The starting design was a 94-residue helical minibinder that lay with its third and fourth helices against an Rrf2 family transcriptional regulator from the PVC group of bacteria. All structures and binding outcomes described here came from computation, and none was measured.

Target sequence, which may be one domain of the protein: MRVSTRGRYGVRLMIELALQRGQEKLTLKAVARRQGISEKYLWQVAHALQKAGLIRATAGARGGYVLARPASAITLLDILTALEGDIHPVECVKRPGACDRSSTCAAREMWSEVGRKIAAVLGGVGLEGVAAQQRRISEAKAISYVI

Starting binder sequence: GRSKAVRRVESKVRRVMKNLDKYSEKEKFRYAKQILKKLAKHDDFTDEDLNELFMFASLVFEDHEELFDLAFFVVMNPGNEKLAKKFVRRVEKV

Predicted structure:
Amino acid sequence: MRVSTRGRYGVRLMIELALQRGQEKLTLKAVARRQGISEKYLWQVAHALQKAGLIRATAGARGGYVLARPASAITLLDILTALEGDIHPVECVKRPGACDRSSTCAAREMWSEVGRKIAAVLGGVGLEGVAAQQRRISEAKAISYVI
Amino acid sequence: GRSKAVRRVESKVRRVMKNLDKYSEKEKFRYAKQILKKLAKHDDFTDEDLNELFMFASLVFEDHEELFDLAFFVVMNPGNEKLAKKFVRRVEKV
């Protein structure tokens, strides 16, 4: 099971917004430049995140985005669900009728439980904590350049 | 560059965005119809122009998921008259 490019870029966008002091807005152009992501791809990501209520647009010169909820109220599960949909390790978990034996299959039950455990792990990872870790990494690099 | 028609659309987008807090929802929707219909008629919008149009749609249709989807598809597909027409008809039903 892999997190798609869409999921990875969505997490990067959310971290960039969480790093802004106060509720300062950030343009998608600025995110694209910092992260090496195309602006058009970020439009698709931002569209999904806004529909999920995770970011919102703000008015002003050139516009921008902010988190729609505090970073402490947003989990990695929220972000990945908005971008990937429900977490499904195999097709028969997502579509029970995809396998002739899906209703009685012990392997399907195992994969359903794996999916629930993955969701629980992702739901335990908060955006605020990830942003704080990113700040510590960035500050360590800045100190290194001074020395 | 860009045609005079495209430059006029972008100037209007910026002016409307600056004054969004002054407009009712109906006025915002009227401006969105006027602006996004022009996307169907021109293909010389730059990526920067389309970025501003996406931001505009994001602001105007924040509380209207279906309209936001349609507006997003119009912005992503300049010159598509069918999408623009569908968007306009849907806005008028609200």
């Amino acid at each position: 099971m892999r997190v798609s490019t869409r999921g990875r870029y969505g997490v990067r966008l959310m971290i960039e917004l969480a790093l802004q002091r106060g509720q300062e807005k950030l343009t998608l152009k600025a995110v694209a430049r910092r992260q090496g992501i195309s602006e058009k791809y970020l439009w698709q990501v931002a569209h999904a995140l806004q529909k999920a209520g995770l970011i919102r647009a703000t008015a002003g010169a050139r516009g921008g985005y902010v988190l729609a909820r505090p970073a402490s109220a947003i989990t990695l599960l929220d972000i990945l669900t908005a971008l990937e949909g429900d977490i499904h390790p195999v097709e028969c978990v997502k579509r029970p009728g995809a396998c002739d034996r899906s209703s009685t299959c012990a392997a399907r039950e195992m994969w359903s439980e794996v999916g629930r455990k993955i969701a629980a792990v992702l739901g335990g990872v908060g955006l605020e904590g990830v942003a704080a870790q990113q700040r510590r990494i960035s500050e360590a690099k800045a100190i290194s350049y001074v020395i | 560059g860009r045609s005079k028609a495209v430059r006029r659309v972008e100037s209007k987008v910026r002016r409307v965005m600056k004054n969004l807090d002054k407009y009712s929802e109906k006025e915002k929707f009227r401006y969105a119809k006027q602006i996004l219909k022009k996307l169907a008629k021109h293909d010389d919008f730059t990526d920067e122009d389309l970025n501003e149009l996406f931001m505009f749609a994001s602001l105007v249709f924040e509380d209207h998921e279906e309209l936001f989807d349609l507006a997003f598809f119009v912005v992503m597909n300049p010159g598509n008259e069918k999408l623009a027409k569908k968007f306009v008809r849907r806005v008028e039903k609200v």

From helix 3, the binder's L50, N51 and F54 gathered around the target's W43, while M55, S58 and L59 met the stretch from the target's A57 to Y65. The binder's D47 and E48 formed salt bridges, the former with the target's K40 and the latter with its K29 and R62. From helix 4, F68, F72 and M76 lay along the target helix running from W43 to K51, and E65 and D69 paired with that lysine. Each variant was made from the best design so far, called the incumbent, and compared with it.

With K18D/D21E/E65N applied, predicted binding was enhanced. Positions 18 and 21, in binder helix 1, made no steady contact with the target before or after. In helix 4, E65 had formed a salt bridge with the target's K51, whereas N65 hydrogen-bonded to that residue's backbone and still rested against it. A short, neutral amide may suit this spot, but the mutations arrived together, so none could be given the credit. All three were carried forward.

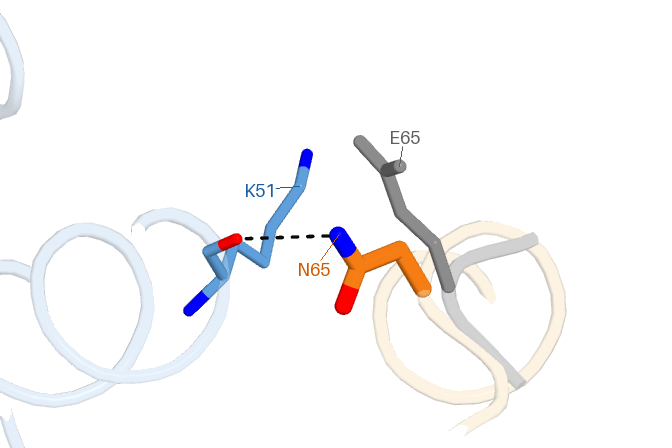
E65N beside the target's K51, with the old side chain in gray, the new one in orange and the target in blue. Throughout, dashed lines are the polar contacts of just the one model drawn; the text follows the consensus of the predictions, so the two can differ.

For F72H, the modelled interaction was far weaker than the incumbent's. F72, in helix 4, had packed against the target's W43, Q44 and H47, and the histidine variant could not be placed on the target with confidence. Histidine keeps a flat ring but is smaller and more polar, which suggested that aromatic character alone was not enough here.

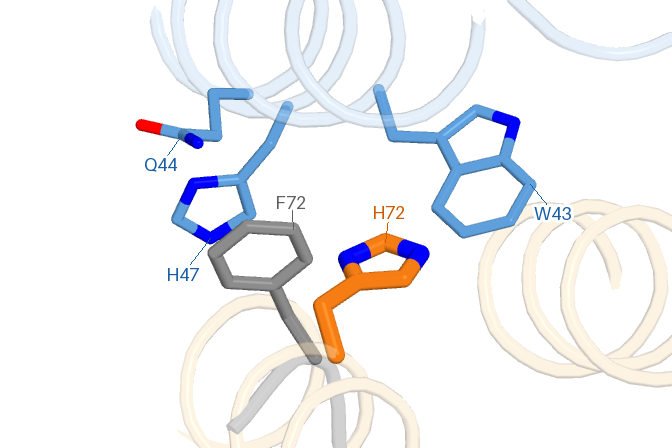
F72H laid onto the incumbent's pose, with the target's W43, Q44 and H47.

The D69G variant looked like a much worse binder in the prediction, and had no reliable pose. D69, also in helix 4, had hydrogen-bonded to the target's H47 and formed a salt bridge with its K51. Glycine can do neither, and it tends to destabilize helices, so lost contacts and a looser helix may both have contributed.

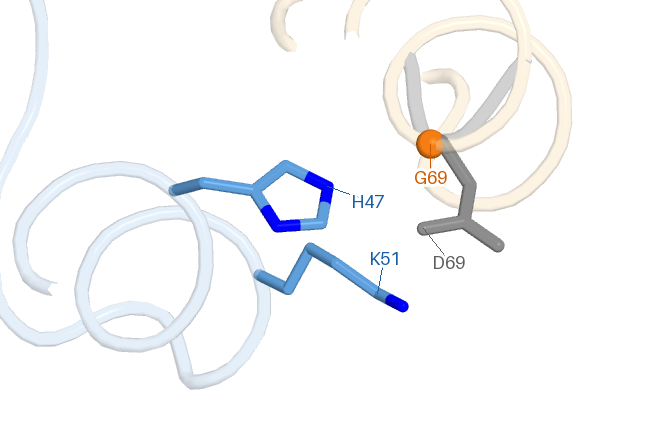
D69G laid onto the incumbent's pose, with the target's H47 and K51.

Given F72M, the binder was expected to bind far less well. No dependable arrangement emerged to replace the one in which F72 met the target's W43, Q44 and H47. Methionine is hydrophobic but flexible and has no ring. Taken with the histidine result, this implied that the site favored a side chain that was broad, flat and nonpolar all at once.

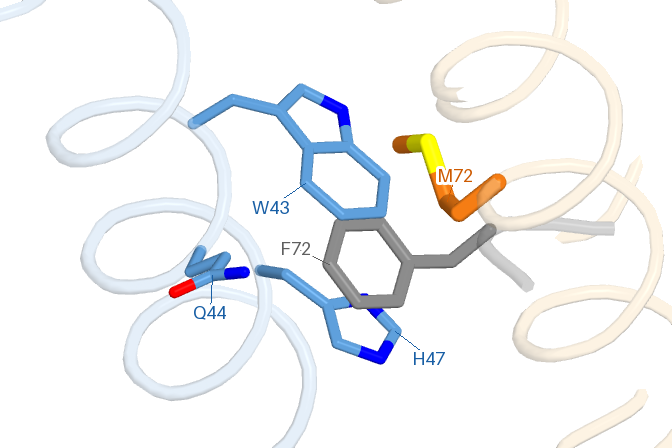
F72M with the target's W43, Q44 and H47.

S58Q/L59M/E62L was predicted to underperform the incumbent by a wide margin, and its position on the target was uncertain. In helix 3, S58 had made a backbone hydrogen bond with the target's Q50 and a hydrogen bond to its Y65, while L59 had covered the target's A57, T58 and A59. The binder's E62, in the following loop, had only grazed the target's Q50 and A57. Glutamine may have been too long for the space that serine occupied, although the three mutations could not be judged separately.

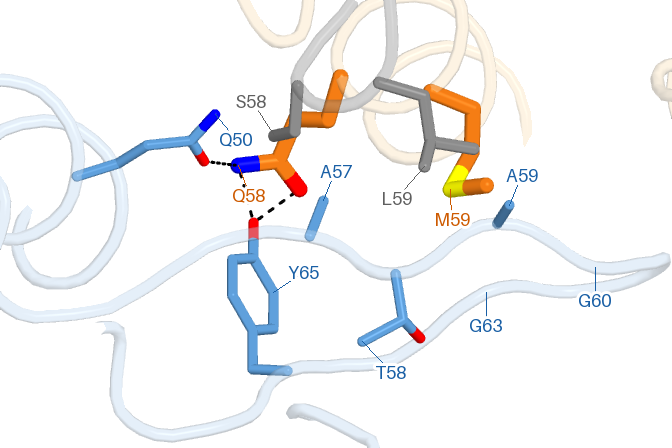
S58Q and L59M with nearby target residues, including Q50, A57, T58, A59 and Y65.

Computed binding deteriorated after N51K. The binder's N51, in helix 3, had both packed against the target's W43 and hydrogen-bonded to it. Lysine kept the packing and gained a salt bridge with the target's E39, but gave up the hydrogen bond. Nearby, the binder's F54 lost contact with the target's L28 and Y65, and its S58 stopped packing against Y65. The new charge pair apparently did not make up for a poorer fit along the helix.

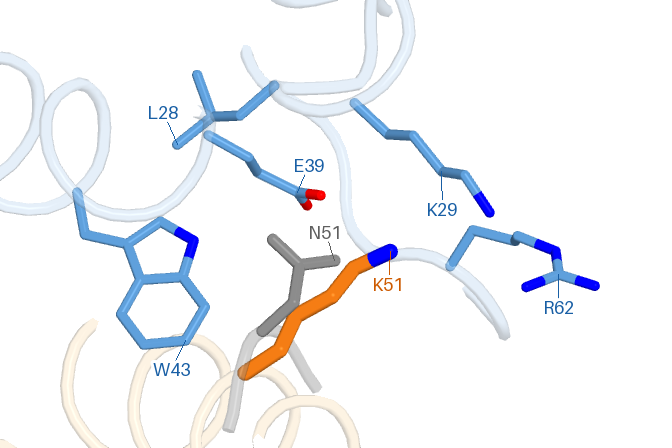
N51K among the target's L28, K29, E39, W43 and R62.

With R30E in place, the binder was predicted to bind more strongly, and this variant became the incumbent. Position 30 lay in helix 2, where neither arginine nor glutamate touched the target steadily, so the contacts did not explain the gain. A more negative binder might suit a site bearing several lysines, but that remained conjecture.

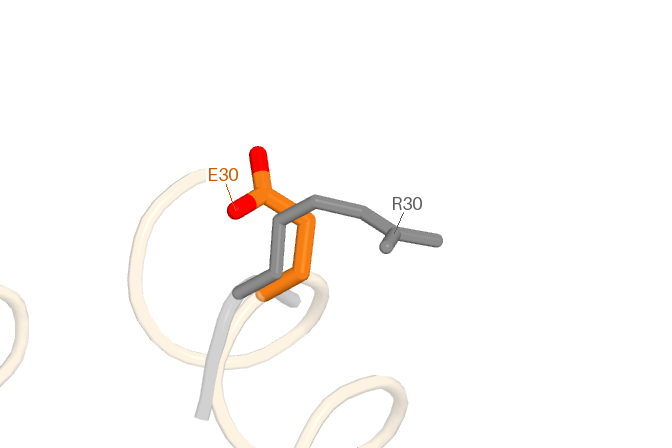
R30E, with no target residue close enough to be drawn.

The interface modelled for R14D was poorer than the incumbent's. Neither residue at this helix 1 position had a steady target contact, yet the binder's F54 lost its packing against the target's L28 and Y65, and its S58 no longer packed against Y65. The effect was presumably indirect, and it showed that added negative charge was not favorable everywhere.

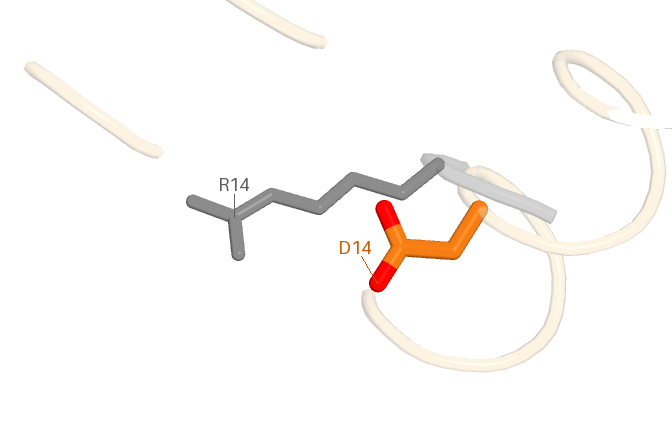
R14D, with no target residue near enough to appear.

M17F appeared, by prediction, to be a worse binder than the incumbent. M17 had just brushed the target's A59 from helix 1, and the larger phenylalanine packed against both A59 and G63 in that target loop. Meanwhile, the binder's S58 lost its packing against the target's Y65. The added bulk at the rim may have disturbed the seating of helix 3.

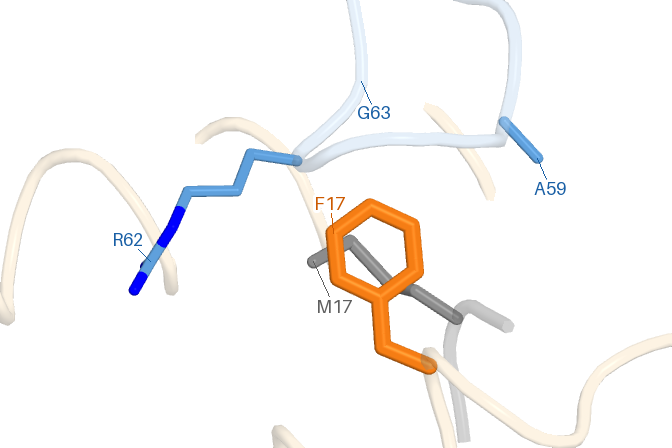
M17F near the target's A59, R62 and G63.

A binder carrying M55N was expected to bind much more weakly, and no trustworthy pose was found for it. M55 had extended from helix 3 across the target's A57, G63, G64 and Y65. Glycines leave the backbone exposed, offering a surface on which a side chain of sufficient size can lie. Asparagine was probably too short to cover it.

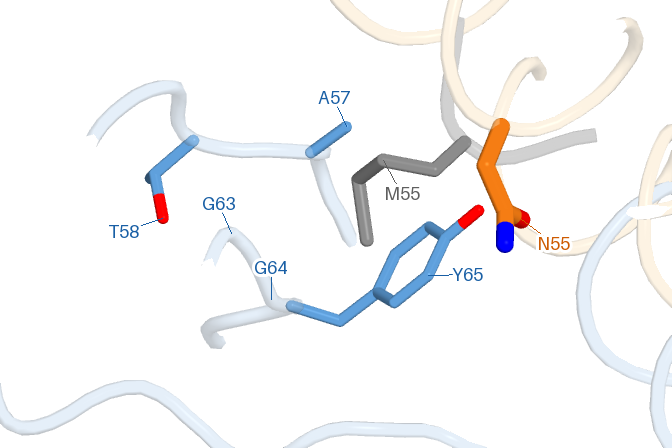
M55N laid onto the incumbent's pose, with the target's A57, T58, G63, G64 and Y65.

E48D outperformed the incumbent in predicted binding and was carried forward. The shorter aspartate, in helix 3, kept the salt bridge that glutamate had made with the target's K29. It also sat near the like charge of the target's E39, and the binder's S58 lost a hydrogen bond to the target's Q50, so the contacts gave no clear reason for the improvement. One possibility is that a less flexible side chain formed the same charge pair at a lower entropic cost.

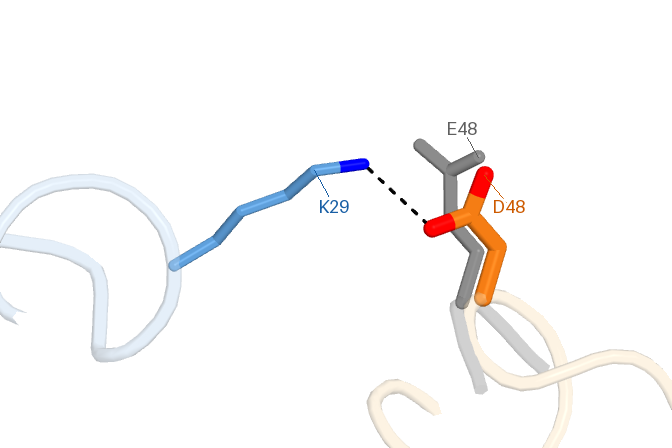
E48D with the target's K29.

Predicted binding fell steeply after S58L/F72T/M76Q, leaving no convincing pose. Leucine removed the hydroxyl with which the binder's S58 could hydrogen-bond to the target's Y65. Threonine removed the ring that had lain against the target's W43, Q44 and H47, and glutamine put a polar group where M76 had packed on W43. The earlier results at position 72 made F72T a plausible cause, but its share could not be isolated.

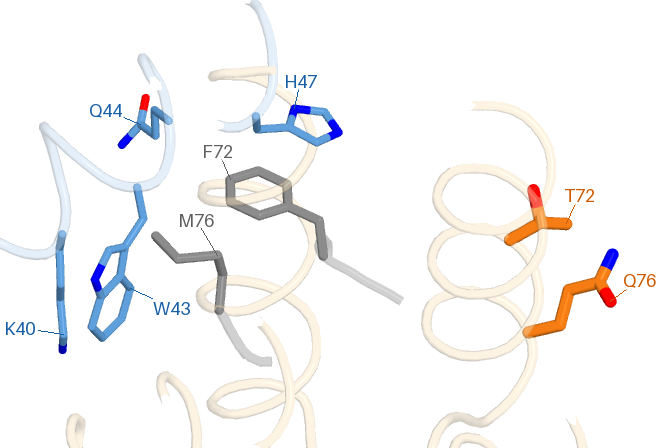
F72T and M76Q laid onto the incumbent's pose, with the target's K40, W43, Q44 and H47.

With M55H introduced, modelled binding was enhanced, and the mutation was kept. Histidine preserved methionine's packing against the target's G63, G64 and Y65 and added hydrogen bonds to the backbone of its T58 and G64. The binder's S58 also regained its hydrogen bond to the target's Q50. Since asparagine had fared so poorly here, polarity alone was unlikely to be the reason. The imidazole ring seemed large enough to cover the surface while also placing its nitrogens within reach of the backbone.

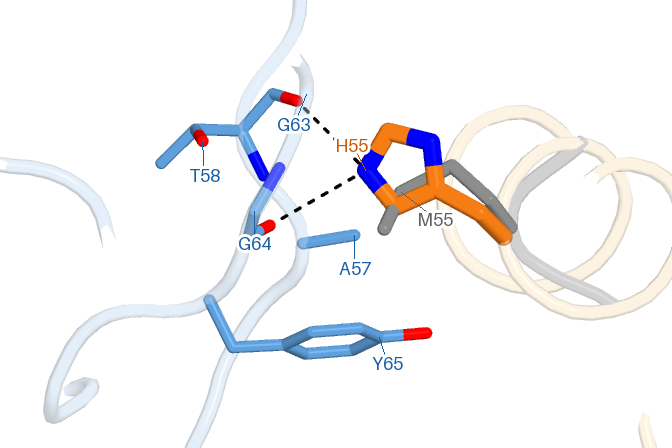
M55H with the target's A57, T58, G63, G64 and Y65.

For D47E, the predicted interaction was far worse than the incumbent's. By this stage the binder's D47, in helix 3, no longer showed its original salt bridge and only skimmed the target's E39 and W43. Glutamate made no steady contact, and the binder shifted on the target. Its F54 and S58 lost their packing against the target's Y65, and its N65 lost the hydrogen bond to the backbone of the target's K51. The slight contacts of D47 did not explain why lengthening it had so large an effect.

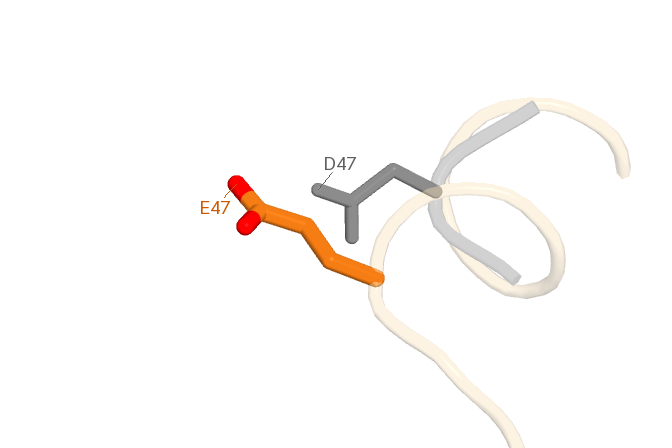
D47E with the old binder laid onto the new pose and no target residue close enough to be drawn.

The L59V variant looked neither better nor worse in predicted binding, so the incumbent stood. The smaller valine still met the target's A57 and A59 but no longer reached its T58. The binder's E62 gained packing against the target's R56, while its F54 lost contact with the target's Y65, its S58 lost a hydrogen bond to Q50, and its M76 drew away from Q44. This part of the interface seemed to tolerate a smaller aliphatic side chain.

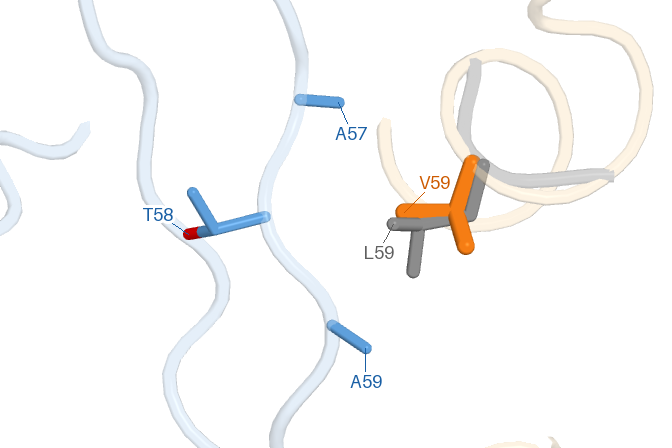
L59V with the target's A57, T58 and A59.

Given N51I, the binder was expected to bind less well. Isoleucine packed against the target's K29 and W43 but could not form asparagine's hydrogen bond to W43. The binder's F54 also lost contact with the target's Y65, and its M76 with the target's Q44. Lysine and isoleucine had each gained a contact while sacrificing the same hydrogen bond, which suggested that this bond helped to seat helix 3.

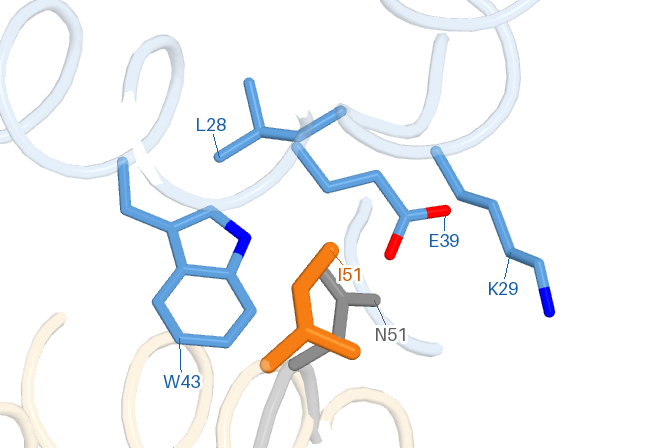
N51I among the target's L28, K29, E39 and W43.

The best design overall carried K18D/D21E/R30E/E48D/M55H/E65N. It was predicted to bind far better than the starting design, and its interface was modelled with confidence.

Final binder sequence: GRSKAVRRVESKVRRVMDNLEKYSEKEKFEYAKQILKKLAKHDDFTDDDLNELFHFASLVFEDHNELFDLAFFVVMNPGNEKLAKKFVRRVEKV

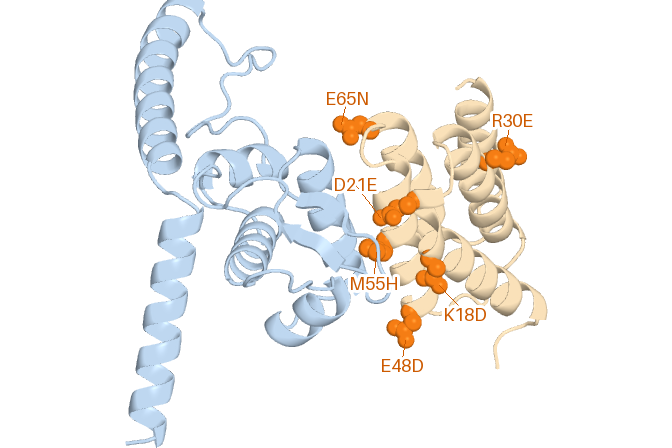
The final complex, with the target in pale blue, the binder in pale orange and the side chains that differ from the start as orange spheres.

Against this target, the predictions favored a nonpolar core along the helix bearing W43 and H47, supplied by the binder's L50, F54, F68, F72 and M76. Of these, only position 72 was tested alone, and it preferred phenylalanine to both histidine and methionine. Around the core, they favored well-placed polar groups on the binder: asparagine at 51 for the target's W43, aspartate at 69 for its H47 and K51, and aspartate at 48 for its K29. Histidine at binder position 55 best suited the exposed backbone around the target's G64, and either leucine or valine served at binder position 59. A small serine at 58 and an asparagine at 65 fitted the best design, though neither was tested in isolation.

The predictions disfavored stripping the side chain from binder position 69, shortening 55 to asparagine, trading the hydrogen bond at 51 for other contacts, adding bulk at 17 and lengthening the aspartate at 47. Away from the interface, they favored glutamate at 30 but disfavored aspartate at 14, so charge changes were best judged one position at a time.